# Nanobody design against a Chitinophaga AMP-binding protein

The target is an AMP-binding protein from Chitinophaga sp. GbtcB8.

Target sequence: MLTYRQLDEHANRLAHYLQTKYSVGNGVLVGIFQERSEWQVISILGIMKAGAAYVPVDPAYPQERIRYILSDSDLRVLLDEAALSQFREELADYPVTALPRTLQPD

Starting nanobody sequence: QVQLVESGGGLVQAGGSLRLSCAASGSISSYNIVGWYRQAPGKQRELVAAILLKDIIYYADSVKGRFTLSRDNAKNTVYLQMNSLKPEDTAVYYCNVQRGRAYWGQGTQVTVSS

Predicted structure:
């Protein structure tokens, strides 16, 4: 079980990872296709800290709904379990500090 | 599409308090993220506080213990109680809700004088 600080630190690392690896930032959509867990919370926070918006893709949704969301949403990246596993292997490569956020609402 | 209208900002002395309100034109209980961001002059917008997945509350370290996020689902309103305000809290505060897409208010100015 992760502490609040550990969740926040992981979310900061994820924000850096998304920004660096996938050019995630203002106006970008990132999907989350995960079971409910602490890592889902980390994913949401990381996306928010990167200045992007998250799109929920719950594994419990009907398959038609999942397919529609994935085809309609223009996601830059989908954070499924495989993507999370990759990120967790690279955790140490990314800072625990919050990144500056640039948001240009239009 | 939901519309958000912030209110309650203003000028206050350091150590004072303000309560920000965000009135939504529709139900806020269905959103996975409900919260507040702020943007200070010359700085980037930052996350201040949010309710995540409808029940997990996050606060940025800079405001934890001083700010309290709450909501009234019956009134479709989100509140940010800001106590022990510091000059560093000076910013435009934006209400935000997200469900597959982010919706933003116009912002309300908070100015904390020393």
């Amino acid at each position: 079980m992760l502490t609040y600080r550990q969740l926040d630190e992981h979310a900061n690392r994820l924000a850096h990872y998304l920004q660096t690896k996938y050019s995630v930032g203002n106006g970008v959509l990132v999907g989350i296709f995960q079971e409910r867990s602490e890592w889902q919370v980390i994913s949401i926070l990381g996306i928010m800290k990167a200045g992007a918006a998250y799109v929920p893709v719950d594994p419990a949704y009907p398959q038609e709904r999942i397919r529609y969301i994935l085809s309609d949403s223009d996601l830059r990246v989908l954070l499924d379990e495989a993507a999370l596993s990759q990120f967790r292997e690279e955790l140490a490569d990314y800072p625990v500090t919050a990144l500056p956020r640039t948001l240009q609402p239009d | 599409q939901v519309q958000l209208v912030e209110s309650g900002g203003g000028l206050v002395q350091a150590g004072g308090s303000l309560r920000l309100s965000c009135a939504a034109s529709g139900s806020i209980s269905s959103y996975n993220i409900v919260g507040w961001y702020r943007q200070a002059p010359g700085k980037q917008r930052e996350l201040v506080a949010a309710i995540l997945l409808k029940d997990i509350i996050y606060y940025a370290d800079s405001v934890k213990g001083r700010f309290t996020l709450s909501r009234d689902n019956a009134k479709n309103t989100v509140y940010l109680q800001m106590n022990s305000l510091k000059p560093e809290d000076t910013a435009v505060y934006y209400c935000n809700v997200q469900r597959g897409r982010a919706y933003w208010g116009q912002g309300t100015q908070v100015t904390v004088s020393s």

All structures and outcomes here come from computation, and none has been confirmed by experiment.

The first variant puts Asn32His/Leu53Asp into the starting binder, where Asn32 in CDR1 hydrogen-bonds to target Tyr54 and Leu53 in CDR2 rests against target Ile44. Predicted binding is reduced. The variant has no reliable placement on the target. A charge beside the nonpolar Ile44 may be costly, but the two mutations cannot be judged separately.

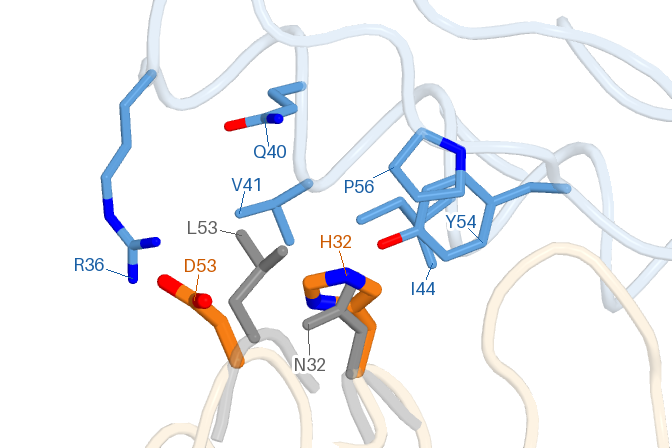
Asn32His/Leu53Asp is overlaid on the earlier pose near target Ile44 and Tyr54, with old side chains gray, new ones orange and target residues blue. Only one of the repeated predictions is pictured each time, with dashes for its possible hydrogen bonds; the text follows the consensus of the predictions, so the two can differ.

Asn32Ala/Ile57Phe replaces the binder's hydrogen-bonding partner for target Tyr54 and a CDR2 residue that only grazes target Tyr4. Predicted binding is essentially unchanged. Ala32 has no lasting contact, and Phe57 stays marginal. Elsewhere, new contacts with target Val41 and Tyr54 may offset those lost at target Pro100, Leu103 and Asp8.

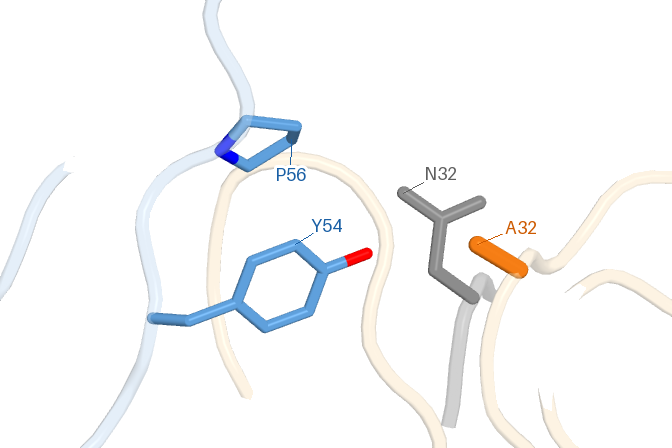
Asn32Ala is shown beside target Tyr54 and Pro56.

Tyr58Lys/Gln98Trp alters CDR2 and CDR3. Binder Tyr58 lies against target Tyr4, Asp8 and Leu45 and hydrogen-bonds to Asp8 and Lys49, while binder Gln98 skims target Met48, Ala53 and Tyr54. The result is a predicted loss, with no dependable bound structure. Trading a ring for a positive charge near target Lys49 could be responsible, as could the bulk of Trp98.

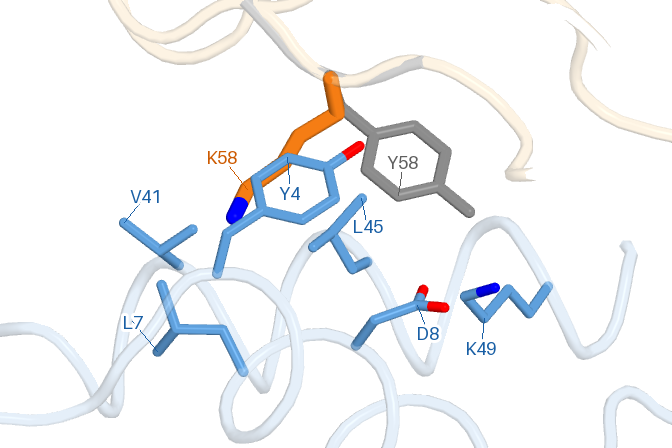
Tyr58Lys is overlaid on the earlier pose among target Tyr4, Asp8, Leu45 and Lys49.

Tyr58His changes only that binder tyrosine, which bridges target Asp8 and Lys49. Predicted binding is reduced, and the new contacts are uncertain. The smaller histidine ring probably cannot cover target Tyr4 and Leu45 while also reaching the polar partners.

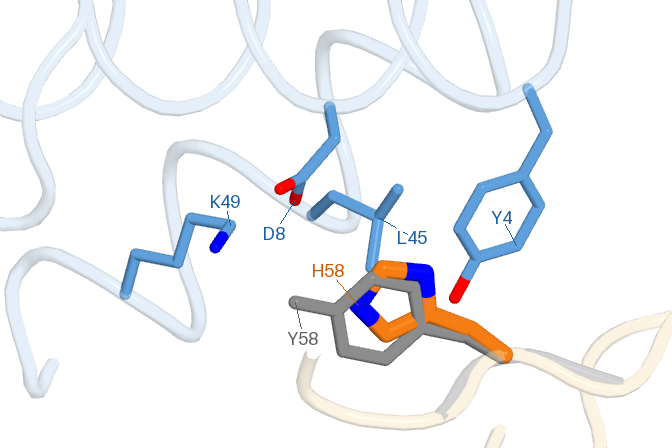
Tyr58His is overlaid on the earlier pose beside target Tyr4, Asp8, Leu45 and Lys49.

Tyr58Trp/Tyr59Leu replaces the same tyrosine and its neighbor, whose backbone hydrogen-bonds to target Tyr4. This gives a predicted gain and becomes the best design so far. Trp58 keeps the hydrogen bond to target Asp8 and lies against Tyr4, Asp8, Leu45 and Lys49, and Leu59 keeps the backbone bond. Binder Gln98 gains contact with target Ala53, while some framework contacts lapse. The broad indole seems to suit this site, though neither mutation is tested alone.

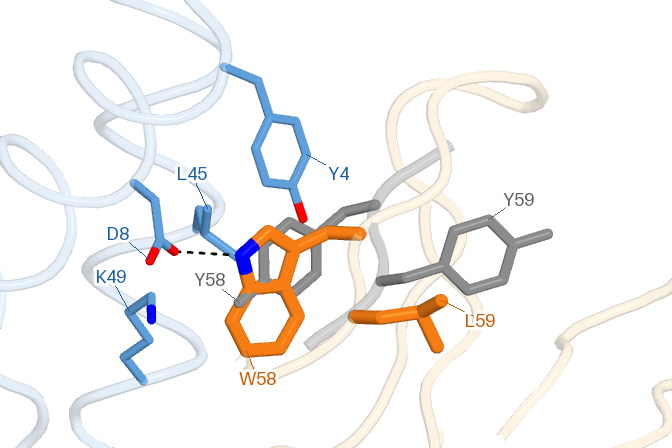
Tyr58Trp/Tyr59Leu is shown with target Tyr4, Asp8, Leu45 and Lys49.

On this new background, Leu59Tyr/Gly100Ser changes the backbone partner of target Tyr4 and a CDR3 glycine that brushes target Tyr54 and Val55. A large predicted loss follows, and the binder cannot be placed with confidence. Since the starting design accommodates Tyr59, Ser100 is the likelier cause, perhaps because the loop needs glycine's small size or flexibility.

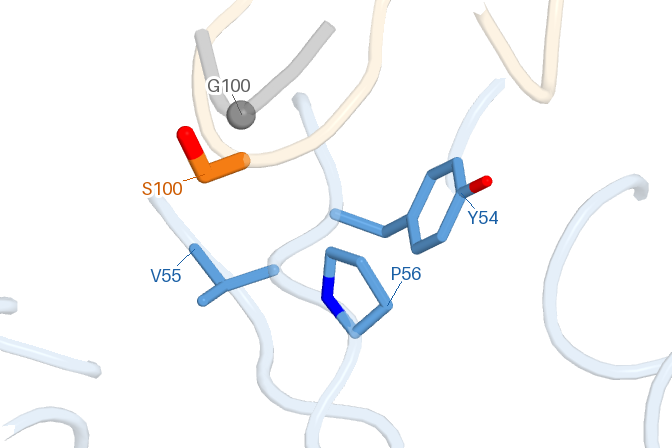
Gly100Ser is shown near target Tyr54, Val55 and Pro56.

Leu53Trp/Trp58Phe enlarges the binder residue on target Ile44 and shrinks the ring that hydrogen-bonds to target Asp8. Predicted binding is reduced, leaving no trustworthy view of the contacts. Phenylalanine cannot donate that hydrogen bond, and Trp53 may crowd the target helix, so either could contribute.

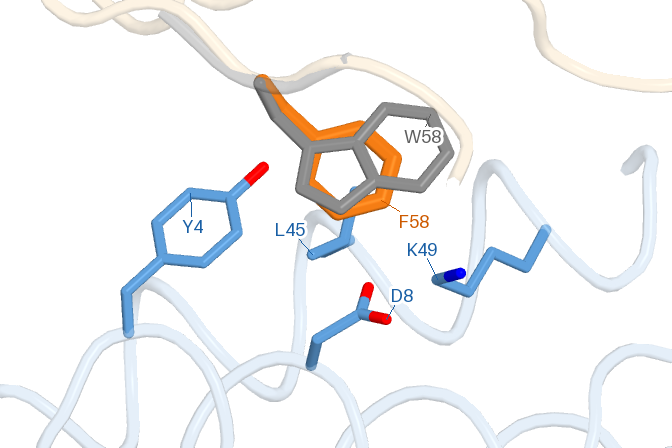
Trp58Phe is overlaid on the earlier pose among target Tyr4, Asp8, Leu45 and Lys49.

Leu52Val/Leu53Ile reshapes the CDR2 leucines that touch target Leu45 and Ile44, respectively. Predicted binding is sharply reduced, and no clear binding mode emerges. Both replacements are hydrophobic but branch closer to the backbone, which suggests that reach and shape matter against this helix.

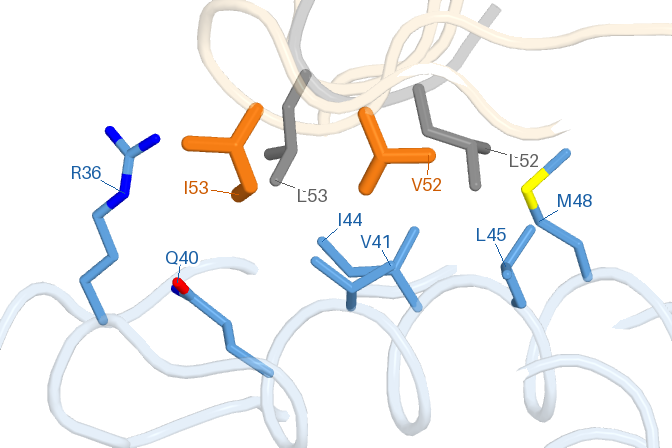
Leu52Val/Leu53Ile is shown facing target Val41, Ile44, Leu45 and Met48.

Leu59Glu puts a charge on the binder residue whose backbone bonds to target Tyr4. Predicted binding stays about level, and the mutation is not carried forward. Glu59 makes the same bond, and binder Leu52 picks up target Met48. A contact made through the backbone plausibly explains why such different side chains are tolerated.

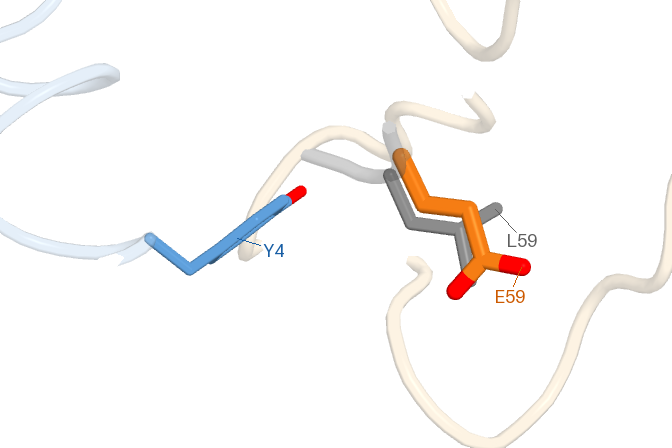
Leu59Glu is shown next to target Tyr4.

Leu52Gln swaps the binder leucine on target Leu45 for a polar residue of similar size. The predicted loss is large, with no reliable complex to inspect. The amide probably gives up water without finding good hydrogen-bonding partners on this nonpolar surface.

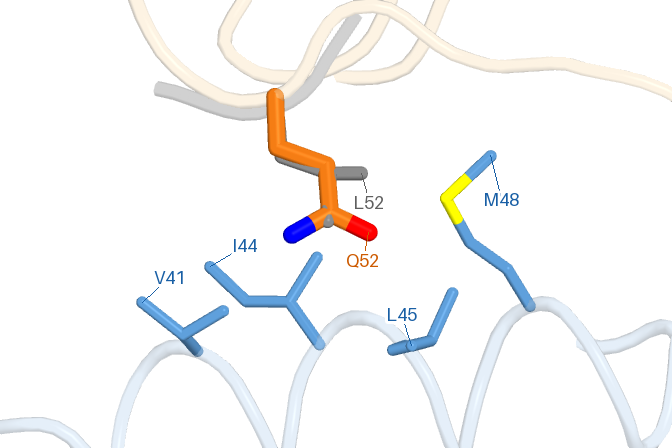
Leu52Gln is overlaid on the earlier pose near target Val41, Ile44, Leu45 and Met48.

Ile33Ala/Leu59Tyr trims a CDR1 side chain that touches target Ile44, Met48 and Tyr54, and restores tyrosine at the backbone contact with target Tyr4. Predicted binding is greatly improved, making this the best design so far. Ala33 touches only target Met48, and Tyr59 keeps the backbone bond. Binder Asn32 now rests on target Tyr54 and bonds to it through the backbone in place of its earlier hydrogen bond, while binder Ile56 reaches target Val41. Less bulk at position 33 may let CDR1 settle closer, although Tyr59 could share the credit.

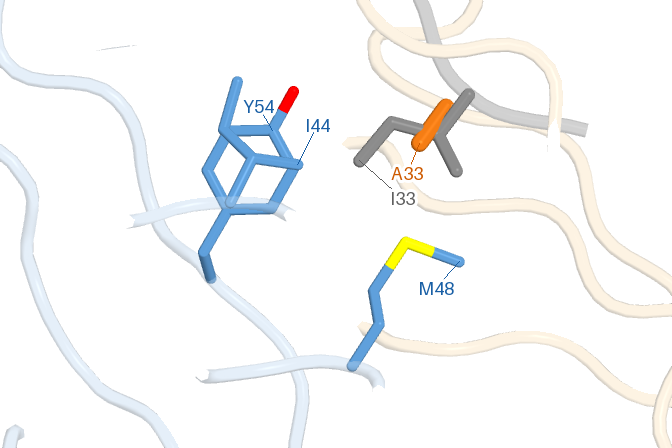
Ile33Ala is shown with target Ile44, Met48 and Tyr54.

Leu52Gly/Leu53Asp removes the binder leucines that cover target Leu45 and Ile44. The outcome is a large predicted loss. Gly52 makes no stable contact, Asp53 forms a salt bridge with target Arg36, and binder Leu47 meets target Lys49. The new charge pair apparently cannot make up for the lost hydrophobic packing.

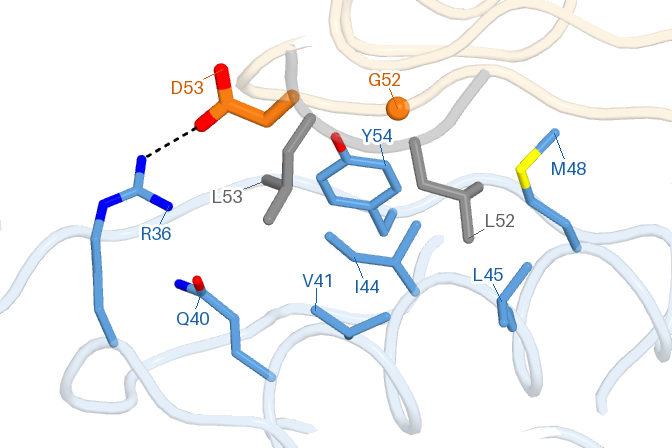
Leu52Gly/Leu53Asp is shown near target Arg36, Ile44 and Leu45.

Gly35Ile adds a branched side chain where the binder only lightly touches target Met48. Predicted binding is greatly reduced, and the binder's position becomes uncertain. Glycine probably leaves room for the methionine, which isoleucine would take away.

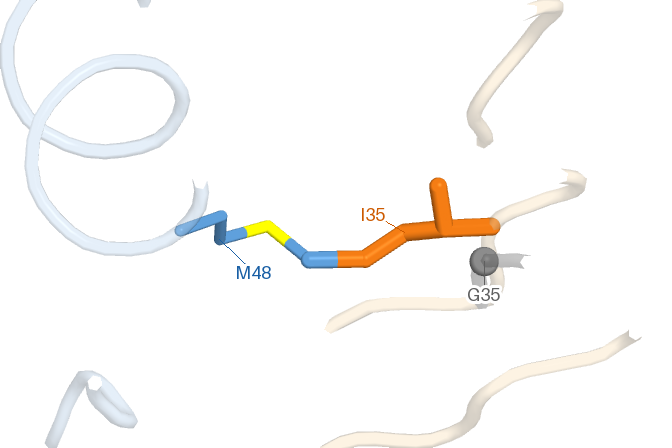
Gly35Ile is shown beside target Met48.

Trp58Tyr returns the binder's original ring to the site formed by target Tyr4, Asp8, Leu45 and Lys49. Predicted binding is about unchanged, so Trp58 stays. Tyr58 lies against target Tyr4, Leu45 and Lys49 and hydrogen-bonds to both Asp8 and Lys49, while binder Leu52 adds contact with target Ile44. Either large aromatic with a hydrogen-bond donor appears to serve in this background.

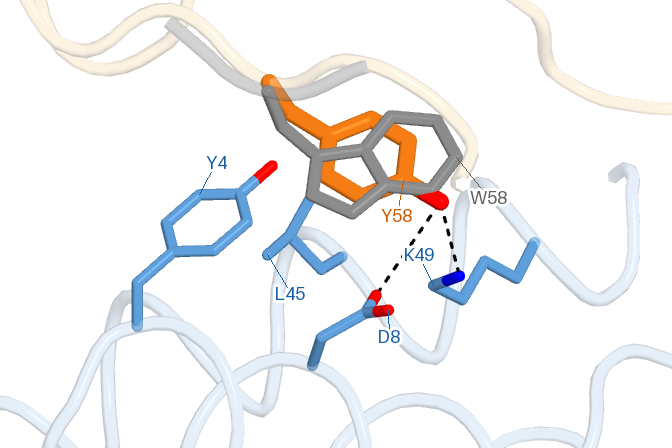
Trp58Tyr is shown among target Tyr4, Asp8, Leu45 and Lys49.

Gly35Leu/Tyr59Leu changes the binder glycine near target Met48 and the backbone partner of target Tyr4. It brings a large predicted loss and no credible bound arrangement. Leu59 is tolerated in an earlier design, so crowding at position 35 is the likelier explanation, in line with Gly35Ile.

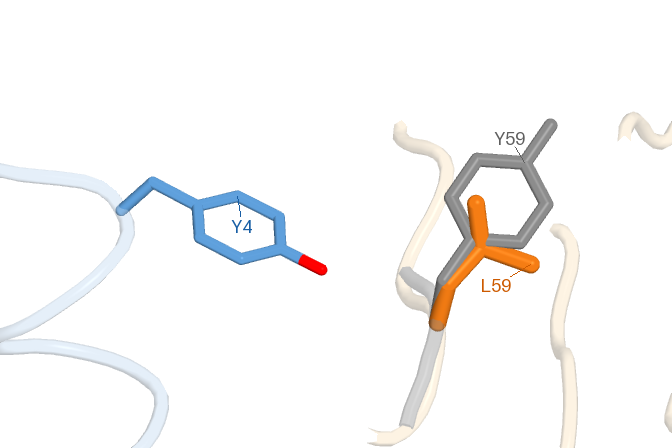
Tyr59Leu is overlaid on the earlier pose next to target Tyr4.

Leu52Phe places an aromatic ring at the binder's contact with target Leu45. Predicted binding is improved, and the variant becomes the best design so far. Phe52 spans target Val41, Ile44 and Leu45, while binder Ile56 gives up its contact with Val41. The larger nonpolar side chain likely covers this helix face more fully.

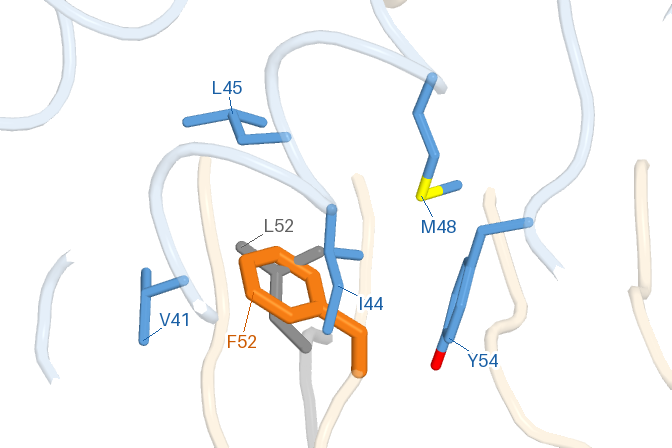
Leu52Phe is shown facing target Val41, Ile44, Leu45 and Met48.

Leu53Tyr/Ala102Ile changes a binder leucine lying on target Gln40 and Ile44 and a CDR3 alanine that just reaches target Ala53. Predicted binding is strongly reduced. Tyr53 still touches target Ile44 and hydrogen-bonds to Arg36, Ile102 meets target Ala52 and Ala53, and binder Trp104 reaches target Asn26. These added contacts do not explain the loss.

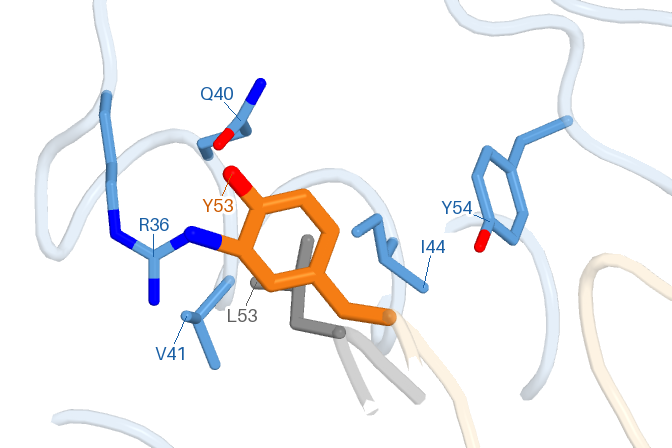
Leu53Tyr is shown near target Arg36, Gln40 and Ile44.

The best design overall carries Ile33Ala/Leu52Phe/Tyr58Trp. It shows a large predicted gain over the start, and its interface is modelled with confidence.

Final sequence: QVQLVESGGGLVQAGGSLRLSCAASGSISSYNAVGWYRQAPGKQRELVAAIFLKDIIWYADSVKGRFTLSRDNAKNTVYLQMNSLKPEDTAVYYCNVQRGRAYWGQGTQVTVSS

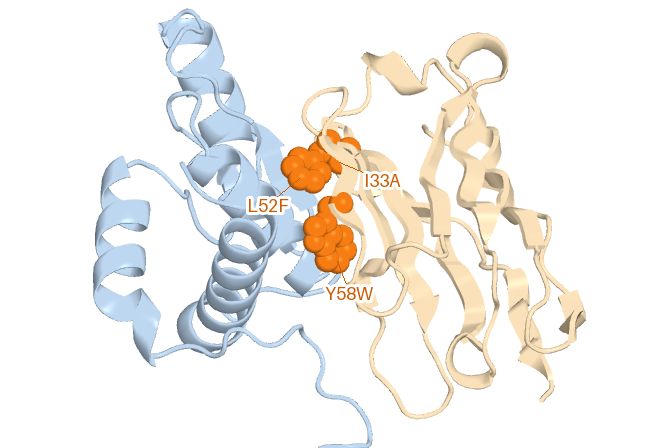
The final complex is shown with the target pale blue, the binder pale orange and the side chains that differ from the start as orange spheres.

The predictions favor a binder that covers the target's hydrophobic helix face at Val41, Ile44, Leu45 and Met48. Binder position 52 does best with a large nonpolar side chain, with phenylalanine ahead of leucine. Leucine remains the choice at 53, although its replacements are only tested alongside other mutations. Target Met48 is surrounded by binder Ala33, Tyr37, Leu47 and Ala50 and appears to need space, which favors alanine at binder position 33 and glycine at 35.

On one side of that patch, binder position 58 suits tryptophan or tyrosine, which can lie against target Tyr4, Leu45 and Lys49 while hydrogen-bonding to Asp8. Position 59 bonds through its backbone and accepts varied side chains. On the other side, binder Asn32 and Gln98 hydrogen-bond to the target around Tyr54, and binder Gly100 is probably best kept. The predictions argue against small or polar residues at binder position 52, bulk at 35, and smaller rings or lysine at 58. Extra contacts at the rim, including those to target Arg36, are no guarantee of better predicted binding.